The target is a ribosomal-protein-alanine N-acetyltransferase from Myxococcota, or possibly one domain of it. The site lies mostly on its β-strands and adjoining loops.

Target sequence: MKRDATRPSVSLSQLTADAADDAALDEIDAVASAAFDVPQFSAREELRRPWTRCWVAREERRALAFLIAWHVADELHVLNVATCPAARRRGLATALMNRSLEYAQQQQVRLILLEVRRSNRAAIRLYRKLGFTAMGVRPRYYSDNGEDAVEMVLTLDPATGAVQPGRDEIRIEI

Starting minibinder, 78 residues: SLAEEVKSAFAEIKENYDPNDKFAVMVVERIEIYLDEYEALDAAGKTEEAEEALDYAYQMVAVYDNLYGDGEFLRRIQ

Co-folded model of the target and the binder:
């Protein structure tokens, strides 16, 4: 069986502060810049924080997407999921979310928490399929257009890593 | 006690945090949740669970101090 020689496979890995050289940090910043248009993100600054967890999706040496989370206490706060525009629609955000969930299940995490634009129905639907439920709304959370955020939570049994049933605390129909 | 130190630090944080800084708001909310859990568990006599909640509140205060503070909280506790 032969691989398609014209497109290398994508790999996912956790990037730790000890393993992050300048080239890796610059690549994450480049993805952030491409994904956000006007980024104020510094991978170097983030990875200096001992609670930061970072996963990167790569095609050979080229970073295509990343996820930044904070692991504090028994909580994992997913802060950023960014995919460069050319790599969108390849399931990279889903793959990164699944990696962060696997981490949480192995690390006695009880809660995974995130905010998502109220209008982002595809992401909300994806998170619900993973077991996230809506727990609140943050009014006018996004400064670019004044859009609300939906707060979502996924509950785990810290002893087993099992996803626990949740229920929406607010109505999030579109 | 650790409870008194965490509560005192949180009172100062609540007075001074920027309500427009979403990371400060997130951390403040988590501190308050764990301190409220601590109070309820302590009142119920669930000592080990109460101490765990207090430790989680402490960890969140330490995050705030690292992001916005000068390290004084951590030095006082140690």
């Amino acid at each position: 069986m032969k691989r398609d020689a014209t497109r290398p496979s994508v790999s996912l890995s956790q990037l730790t502060a000890d393993a992050a050289d300048d080239a890796a940090l610059d690549e994450i910043d480049a993805v952030a810049s491409a994904a956000f248009d006007v980024p104020q993100f510094s991978a170097r600054e983030e990875l200096r924080r001992p609670w930061t967890r970072c996963w990167v999706a790569r095609e050979e040496r080229r970073a295509l997407a990343f996820l930044i989370a904070w692991h504090v206490a028994d909580e994992l706060h997913v802060l950023n999921v960014a995919t460069c525009p050319a790599a969108r629609r390849r399931g990279l955000a889903t793959a990164l979310m699944n990696r962060s969930l696997e981490y949480a299940q192995q690390q006695q995490v009880r809660l995974i928490l995130l905010e998502v634009r109220r209008s982002n129905r595809a992401a909300i639907r994806l998170y619900r399929k993973l077991g996230f439920t809506a727990m609140g709304v943050r009014p006018r959370y996004y400064s670019d257009n004044g859009e609300d955020a939906v707060e979502m939570v996924l509950t785990l049994d810290p002893a087993t890593g099992a996803v626990q049933p949740g229920r929406d605390e607010i109505r999030i129909e579109i | 006690s650790l409870a008194e130190e965490v509560k005192s630090a949180f009172a100062e944080i609540k007075e001074n945090y920027d309500p427009n800084d979403k990371f400060a708001v997130m951390v403040v909310e988590r501190i308050e949740i764990y301190l409220d859990e601590y109070e309820a568990l302590d009142a119920a006599g669930k000592t080990e669970e109460a101490e765990e909640a207090l430790d989680y509140a402490y960890q969140m205060v330490a995050v705030y101090d690292n992001l916005y503070g000068d390290g004084e909280f951590l030095r006082r506790i140690q």

Target W51, W70, V72 and L79 offer a hydrophobic surface. The site's polar residues include E46, R49, D74, E75, H77, R110 and R138. The binder faces them with helices 2 and 3. Every structure and outcome here comes from computation, and none has been measured in an assay. Each step edits the best design so far, called the parent.

Step 1. In the L67E variant, the predicted bond with the target is stronger than in the parent. Binder L67, on helix 3, lies against target R49, W51 and W70, while the glutamate keeps only W51. The pose shifts: binder F23 trades target L79 for W51 and V72, binder M26 reaches V72, and binder K22 leaves target Y141. The gain may come from this reseating, since the glutamate's own contacts do not explain it. L67E is carried forward.

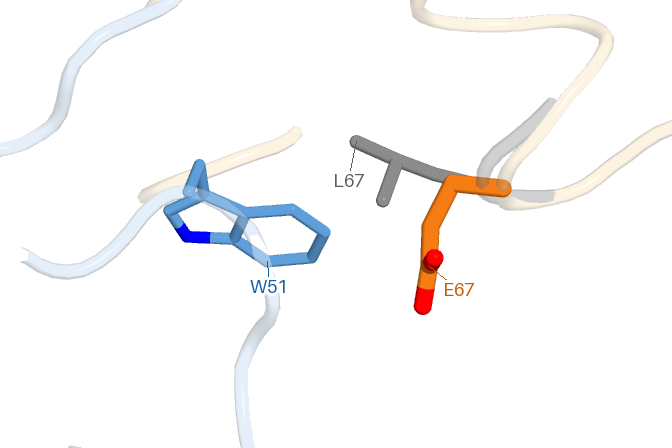
L67E near target W51, with the old binder laid onto the new pose, the old side chain gray, the new one orange and the target residue blue. Only one of the repeated predictions is pictured each time, with dashes for its possible hydrogen bonds; some don't hold up in repeat predictions, and the text doesn't count them.

Step 2. Checked in silico, F23K/E52Q/N66S/G69A looks like an upgrade. On helix 2, binder K23 keeps the phenylalanine's contact with target W70, gives up W51 and V72, and forms a salt bridge with E46, although R49 is close. Binder S66 touches target W51, which N66 had left, while positions 52 and 69 stay off the interface. The pose shifts again, letting binder K22 hydrogen-bond to the backbone of target Y141. The salt bridge is a plausible cause, but no edit is isolated. All four are kept, and in this new parent binder E67 pairs with target R49.

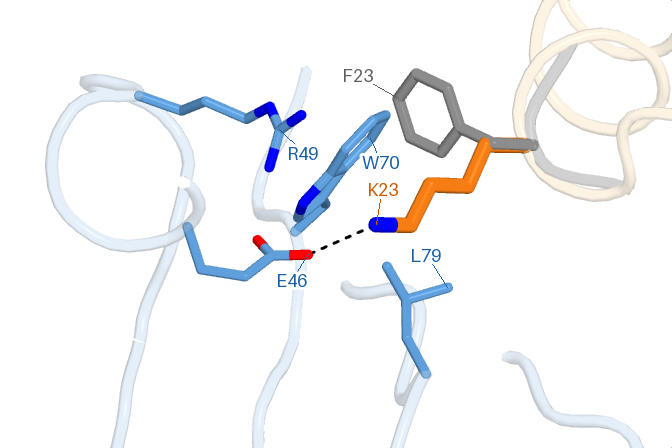
F23K with target E46, R49, W70 and L79, the old binder overlaid on the new pose.

Step 3. Here Y34K/M60Y/E67F/D70N is examined, and modelled binding is essentially unaffected. Binder Y34, on helix 2, hydrogen-bonds to target D74, E75 and R110; lysine pairs with the acids but sits near the like-charged arginine. Binder Y60 reaches beyond methionine's contact with target V72 to hydrogen-bond with E75 and H77. Binder F67 loses the salt bridge to target R49, and loop position 70 makes no steady contact. Gains and losses may cancel. The parent stays.

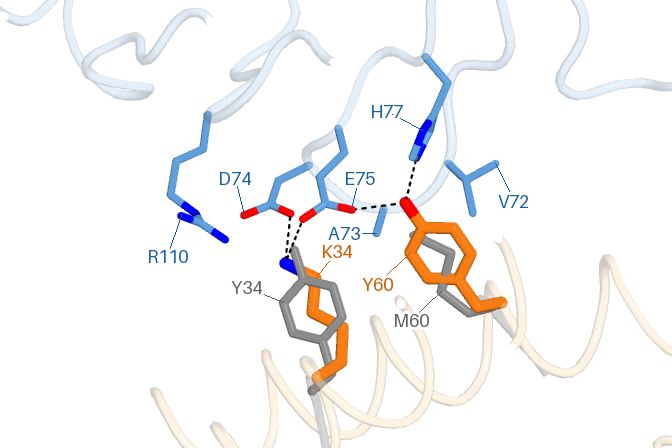
M60Y and Y34K with target V72, A73, D74, E75, H77 and R110.

Step 4. Under S66G, predicted affinity holds steady. Binder S66, on helix 3, rests against target W51, which glycine only grazes. That contact seems to contribute little, and the edit is not kept.

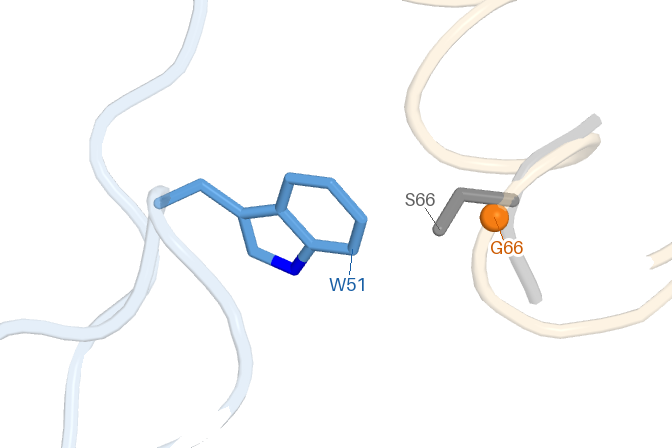
S66G beside target W51.

Step 5. The K23R/R30I/Y56E/E67F variant's computed affinity sinks far below the parent's. The binder cannot be placed reliably, so there are no new contacts to read. In the parent, binder K23, R30 and E67 pair with target E46, E75 and R49 respectively, and binder Y56 covers target A73 and D74. Removing charge partners and placing an acid beside D74 could both hurt, but the effects cannot be separated. The set is dropped.

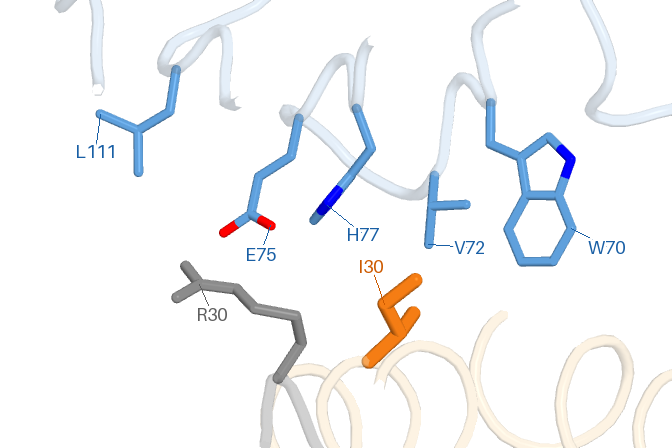
R30I with target W70, V72, E75, H77 and L111.

Step 6. With Y56F/S66F, the modelled binder appears to hold the target about as tightly. On helix 3, F56 covers target A73 and D74 as tyrosine does, suggesting that the hydroxyl is dispensable here. Binder F66 touches target R49 as well as W51, while binder E67 loses W51. The parent is unchanged.

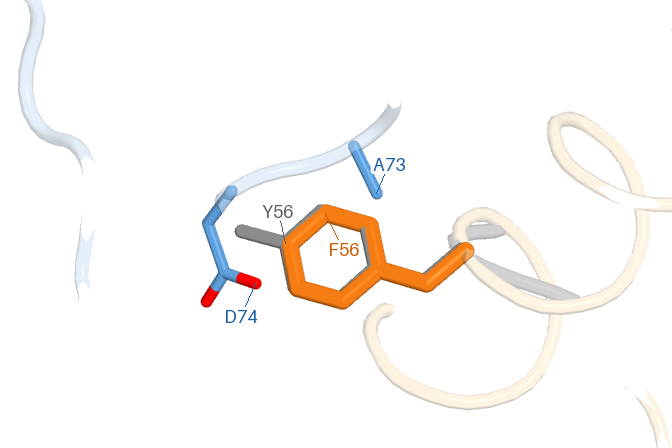
Y56F beside target A73 and D74.

Step 7. In the K22V/Y56H/Q59L/S66Y variant, predicted binding is weaker than in the parent. Binder V22 and L59 still touch target Y141 and A73 respectively, but their nonpolar side chains lose the hydrogen bonds to those backbones. Binder H56 gains a hydrogen bond to target D74 as binder Y34 loses its own, and binder Y66 stays against target W51. The lost backbone bonds may contribute to the decline. None of the edits is kept.

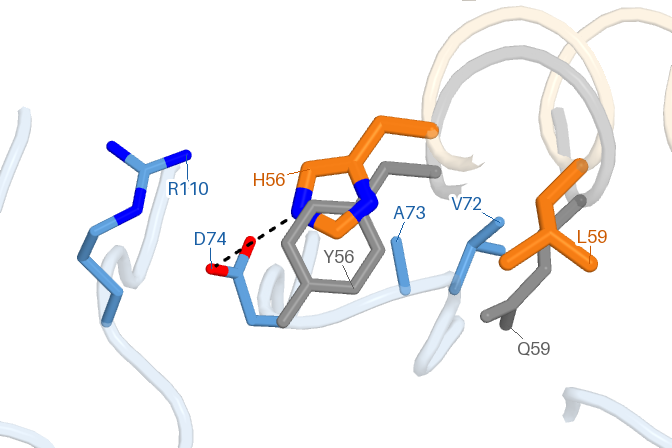
Y56H and Q59L with target V72, A73, D74 and R110.

Step 8. Checked in silico, K22R looks like a wash. On helix 2, arginine preserves lysine's charge and its hydrogen bond to the backbone of target Y141. An added contact with target Y142 brings no evident benefit, so K22 stays.

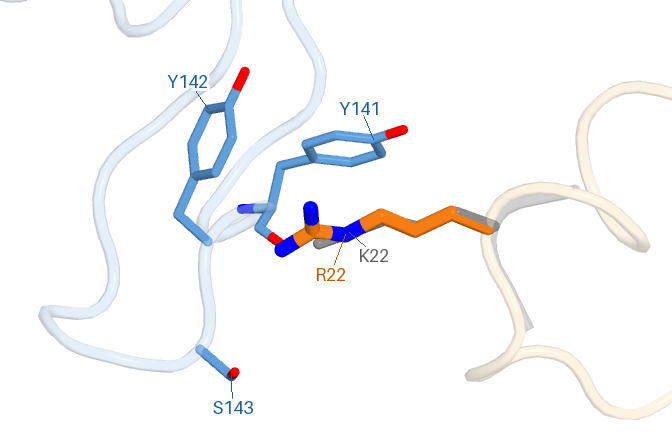
K22R with target Y141, Y142 and S143.

Step 9. Here M60N is examined, and it leaves predicted binding about the same. Binder M60, on helix 3, leans on target V72, whereas the shorter asparagine just brushes V72 and A73. Binder M26 picks up target L79. Methionine apparently adds little at position 60, and the parent stands.

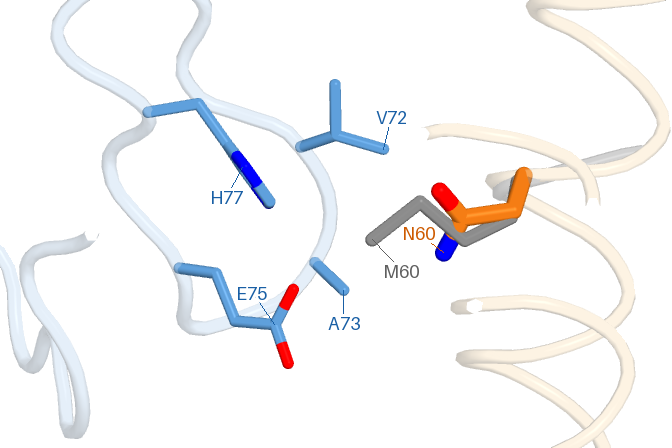
M60N with target V72, A73, E75 and H77.

Step 10. Under A9V/M60F, computed affinity goes up. Binder F60 keeps target V72 and extends to E75. Binder Y56 gains a hydrogen bond to target D74, and binder R30 no longer sits near the like charge of target R110. Position 9, on helix 1, has no steady target contact before or after. The ring's broader coverage is the likelier cause, though an indirect effect of valine is possible. Both edits enter the parent.

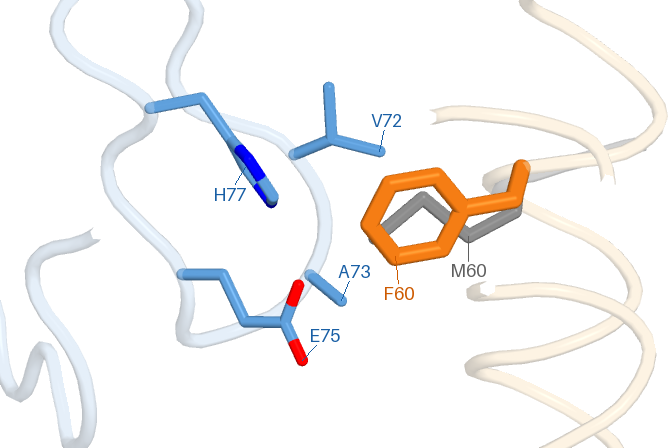
M60F with target V72, A73, E75 and H77.

Step 11. The E29S/Y34H variant's affinity is expected to stay level with the parent's. On helix 2, the salt bridge from binder E29 to target R138 becomes a serine hydrogen bond, and the nearby like-charge pairing with target E151 disappears. Binder H34 keeps the hydrogen bond to target E75 but loses D74 and R110. Smaller polar residues seem adequate here, at least together. The parent is retained.

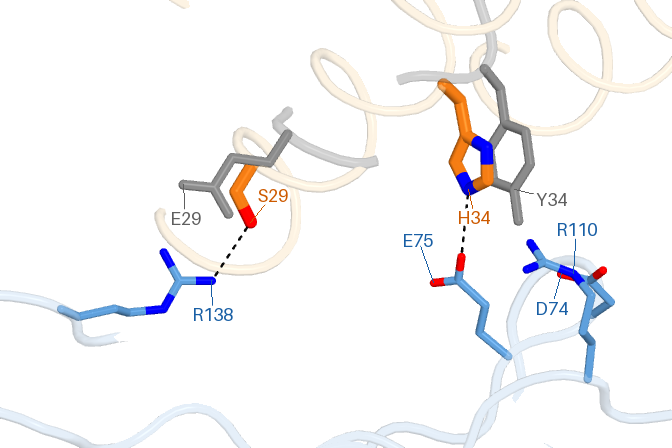
Y34H and E29S with target D74, E75, R110 and R138.

Step 12. With F60E, the binder is predicted to hold the target far less tightly. No dependable pose emerges. The parent's F60 lies against target V72 and E75, so glutamate would put a partly buried negative charge beside another acid. Since neutral asparagine is tolerated in step 9, charge is a likelier explanation than lost bulk alone. F60 stays.

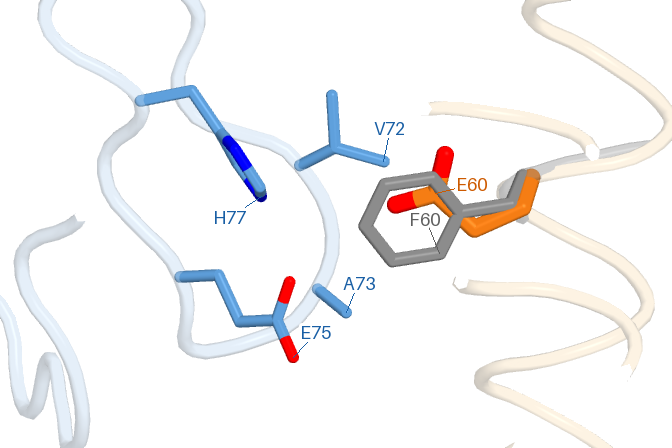
F60E laid onto the earlier design's pose, with target V72, A73, E75 and H77.

Step 13. In the M26T/R30H variant, the modelled bond with the target is weaker. Both edits fall on helix 2. Binder M26 nestles against target W70 and H77, while threonine only skims H77, E115 and R138. Binder H30 keeps target H77 but replaces the E75 salt bridge with a hydrogen bond. Either shorter side chain could be responsible, and both are discarded.

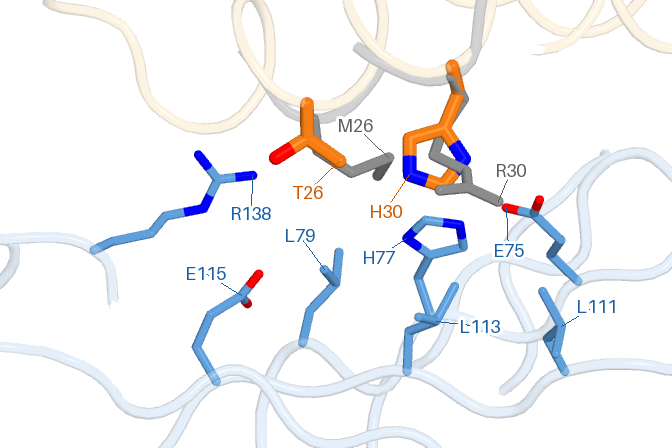
R30H and M26T with target residues including E75, H77, E115 and R138.

Step 14. Checked in silico, Y34F/Q59E/F60I/S66N looks like a large downgrade. The pose shifts. Binder F34, lacking a hydroxyl, loses the hydrogen bonds to target D74, E75 and R110 and meets V72 instead. Binder residue 59 moves from target A73 to W51, residue 60 moves from V72 and E75 to W51 and W70, and residue 66 loses W51. The polar contacts may help keep the helices aligned on the site, though no single edit can be blamed. The parent stays.

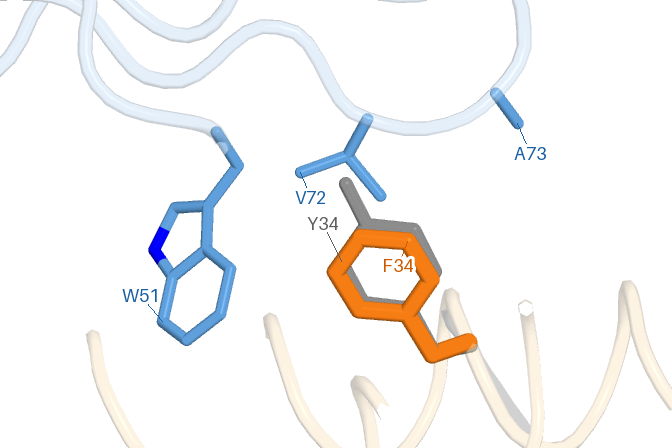
Y34F with target W51, V72 and A73, the old binder overlaid on the new pose.

Step 15. Here K23D/R30Y is examined, and predicted binding is greatly diminished. Binder D23 still touches target W70, and binder Y30 lies against target E75 and H77, but the salt bridges to E46 and E75 are gone. Binder Y34 also loses its hydrogen bond to target D74. Surface contact apparently cannot replace charge pairing at one or both positions. Neither edit is kept.

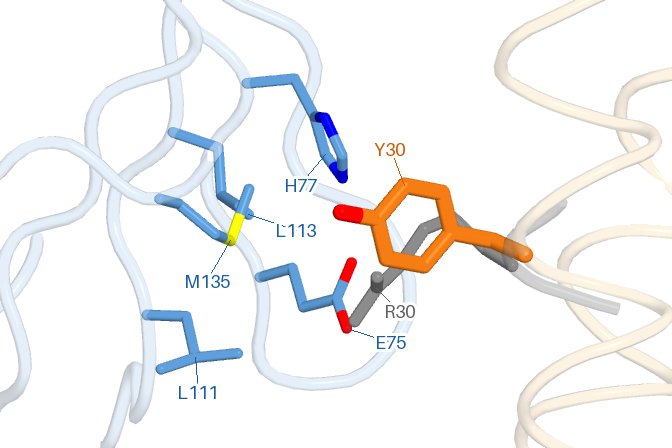
R30Y with target E75, H77, L111, L113 and M135.

Step 16. Under Q52E, computed affinity holds steady. This restores the starting residue at a helix 3 position with no stable target contact in either form. Binder Y56 loses its hydrogen bond to target D74 at no apparent cost. Q52 remains.

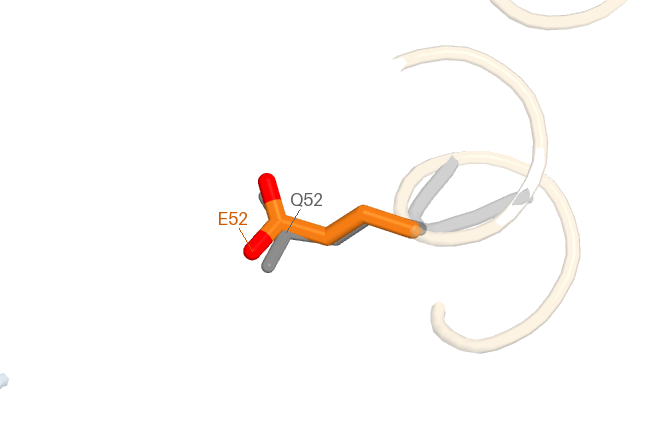
Q52E, with no target residue close enough to be drawn.

The best design is the parent from step 10, carrying A9V/F23K/E52Q/M60F/N66S/L67E/G69A. It is predicted to bind far better than the start, with a confidently modelled interface.

Final sequence: SLAEEVKSVFAEIKENYDPNDKKAVMVVERIEIYLDEYEALDAAGKTEEAEQALDYAYQFVAVYDSEYADGEFLRRIQ

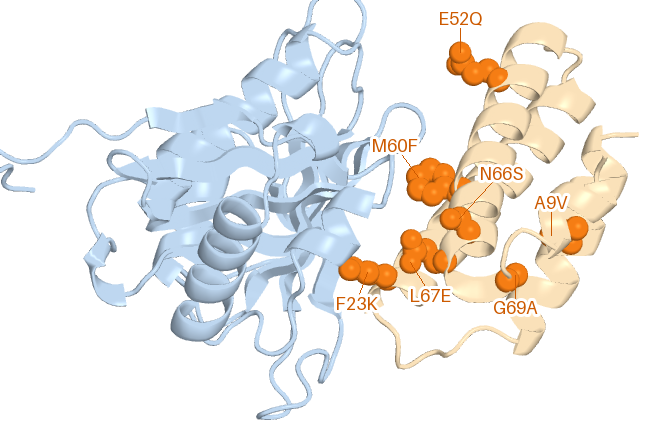
The final complex, with the target pale blue, the binder pale orange and side chains that differ from the start as orange spheres.

For this target, the predictions favor hydrophobic contact bordered by matched charges. Binder M26, F60 and V63 together cover target W51, W70, V72 and H77, and an aromatic ring appears useful at position 60. Binder K23 and R30 supply positive partners for target E46 and E75, while binder E67 meets target R49. A hydrogen-bond donor seems preferred at binder position 34, facing target E75, and at 59, facing the backbone of target A73. Most of these preferences are inferred from combined edits.

Binder positions 52 and 66 look permissive, and arginine at 22, serine at 29 and phenylalanine at 56 appear tolerated. The predictions most clearly disfavor an acid at position 60. They also disfavor combinations that remove the positive charges at 23 or 30, shorten M26, or give up the backbone hydrogen bond made by Q59.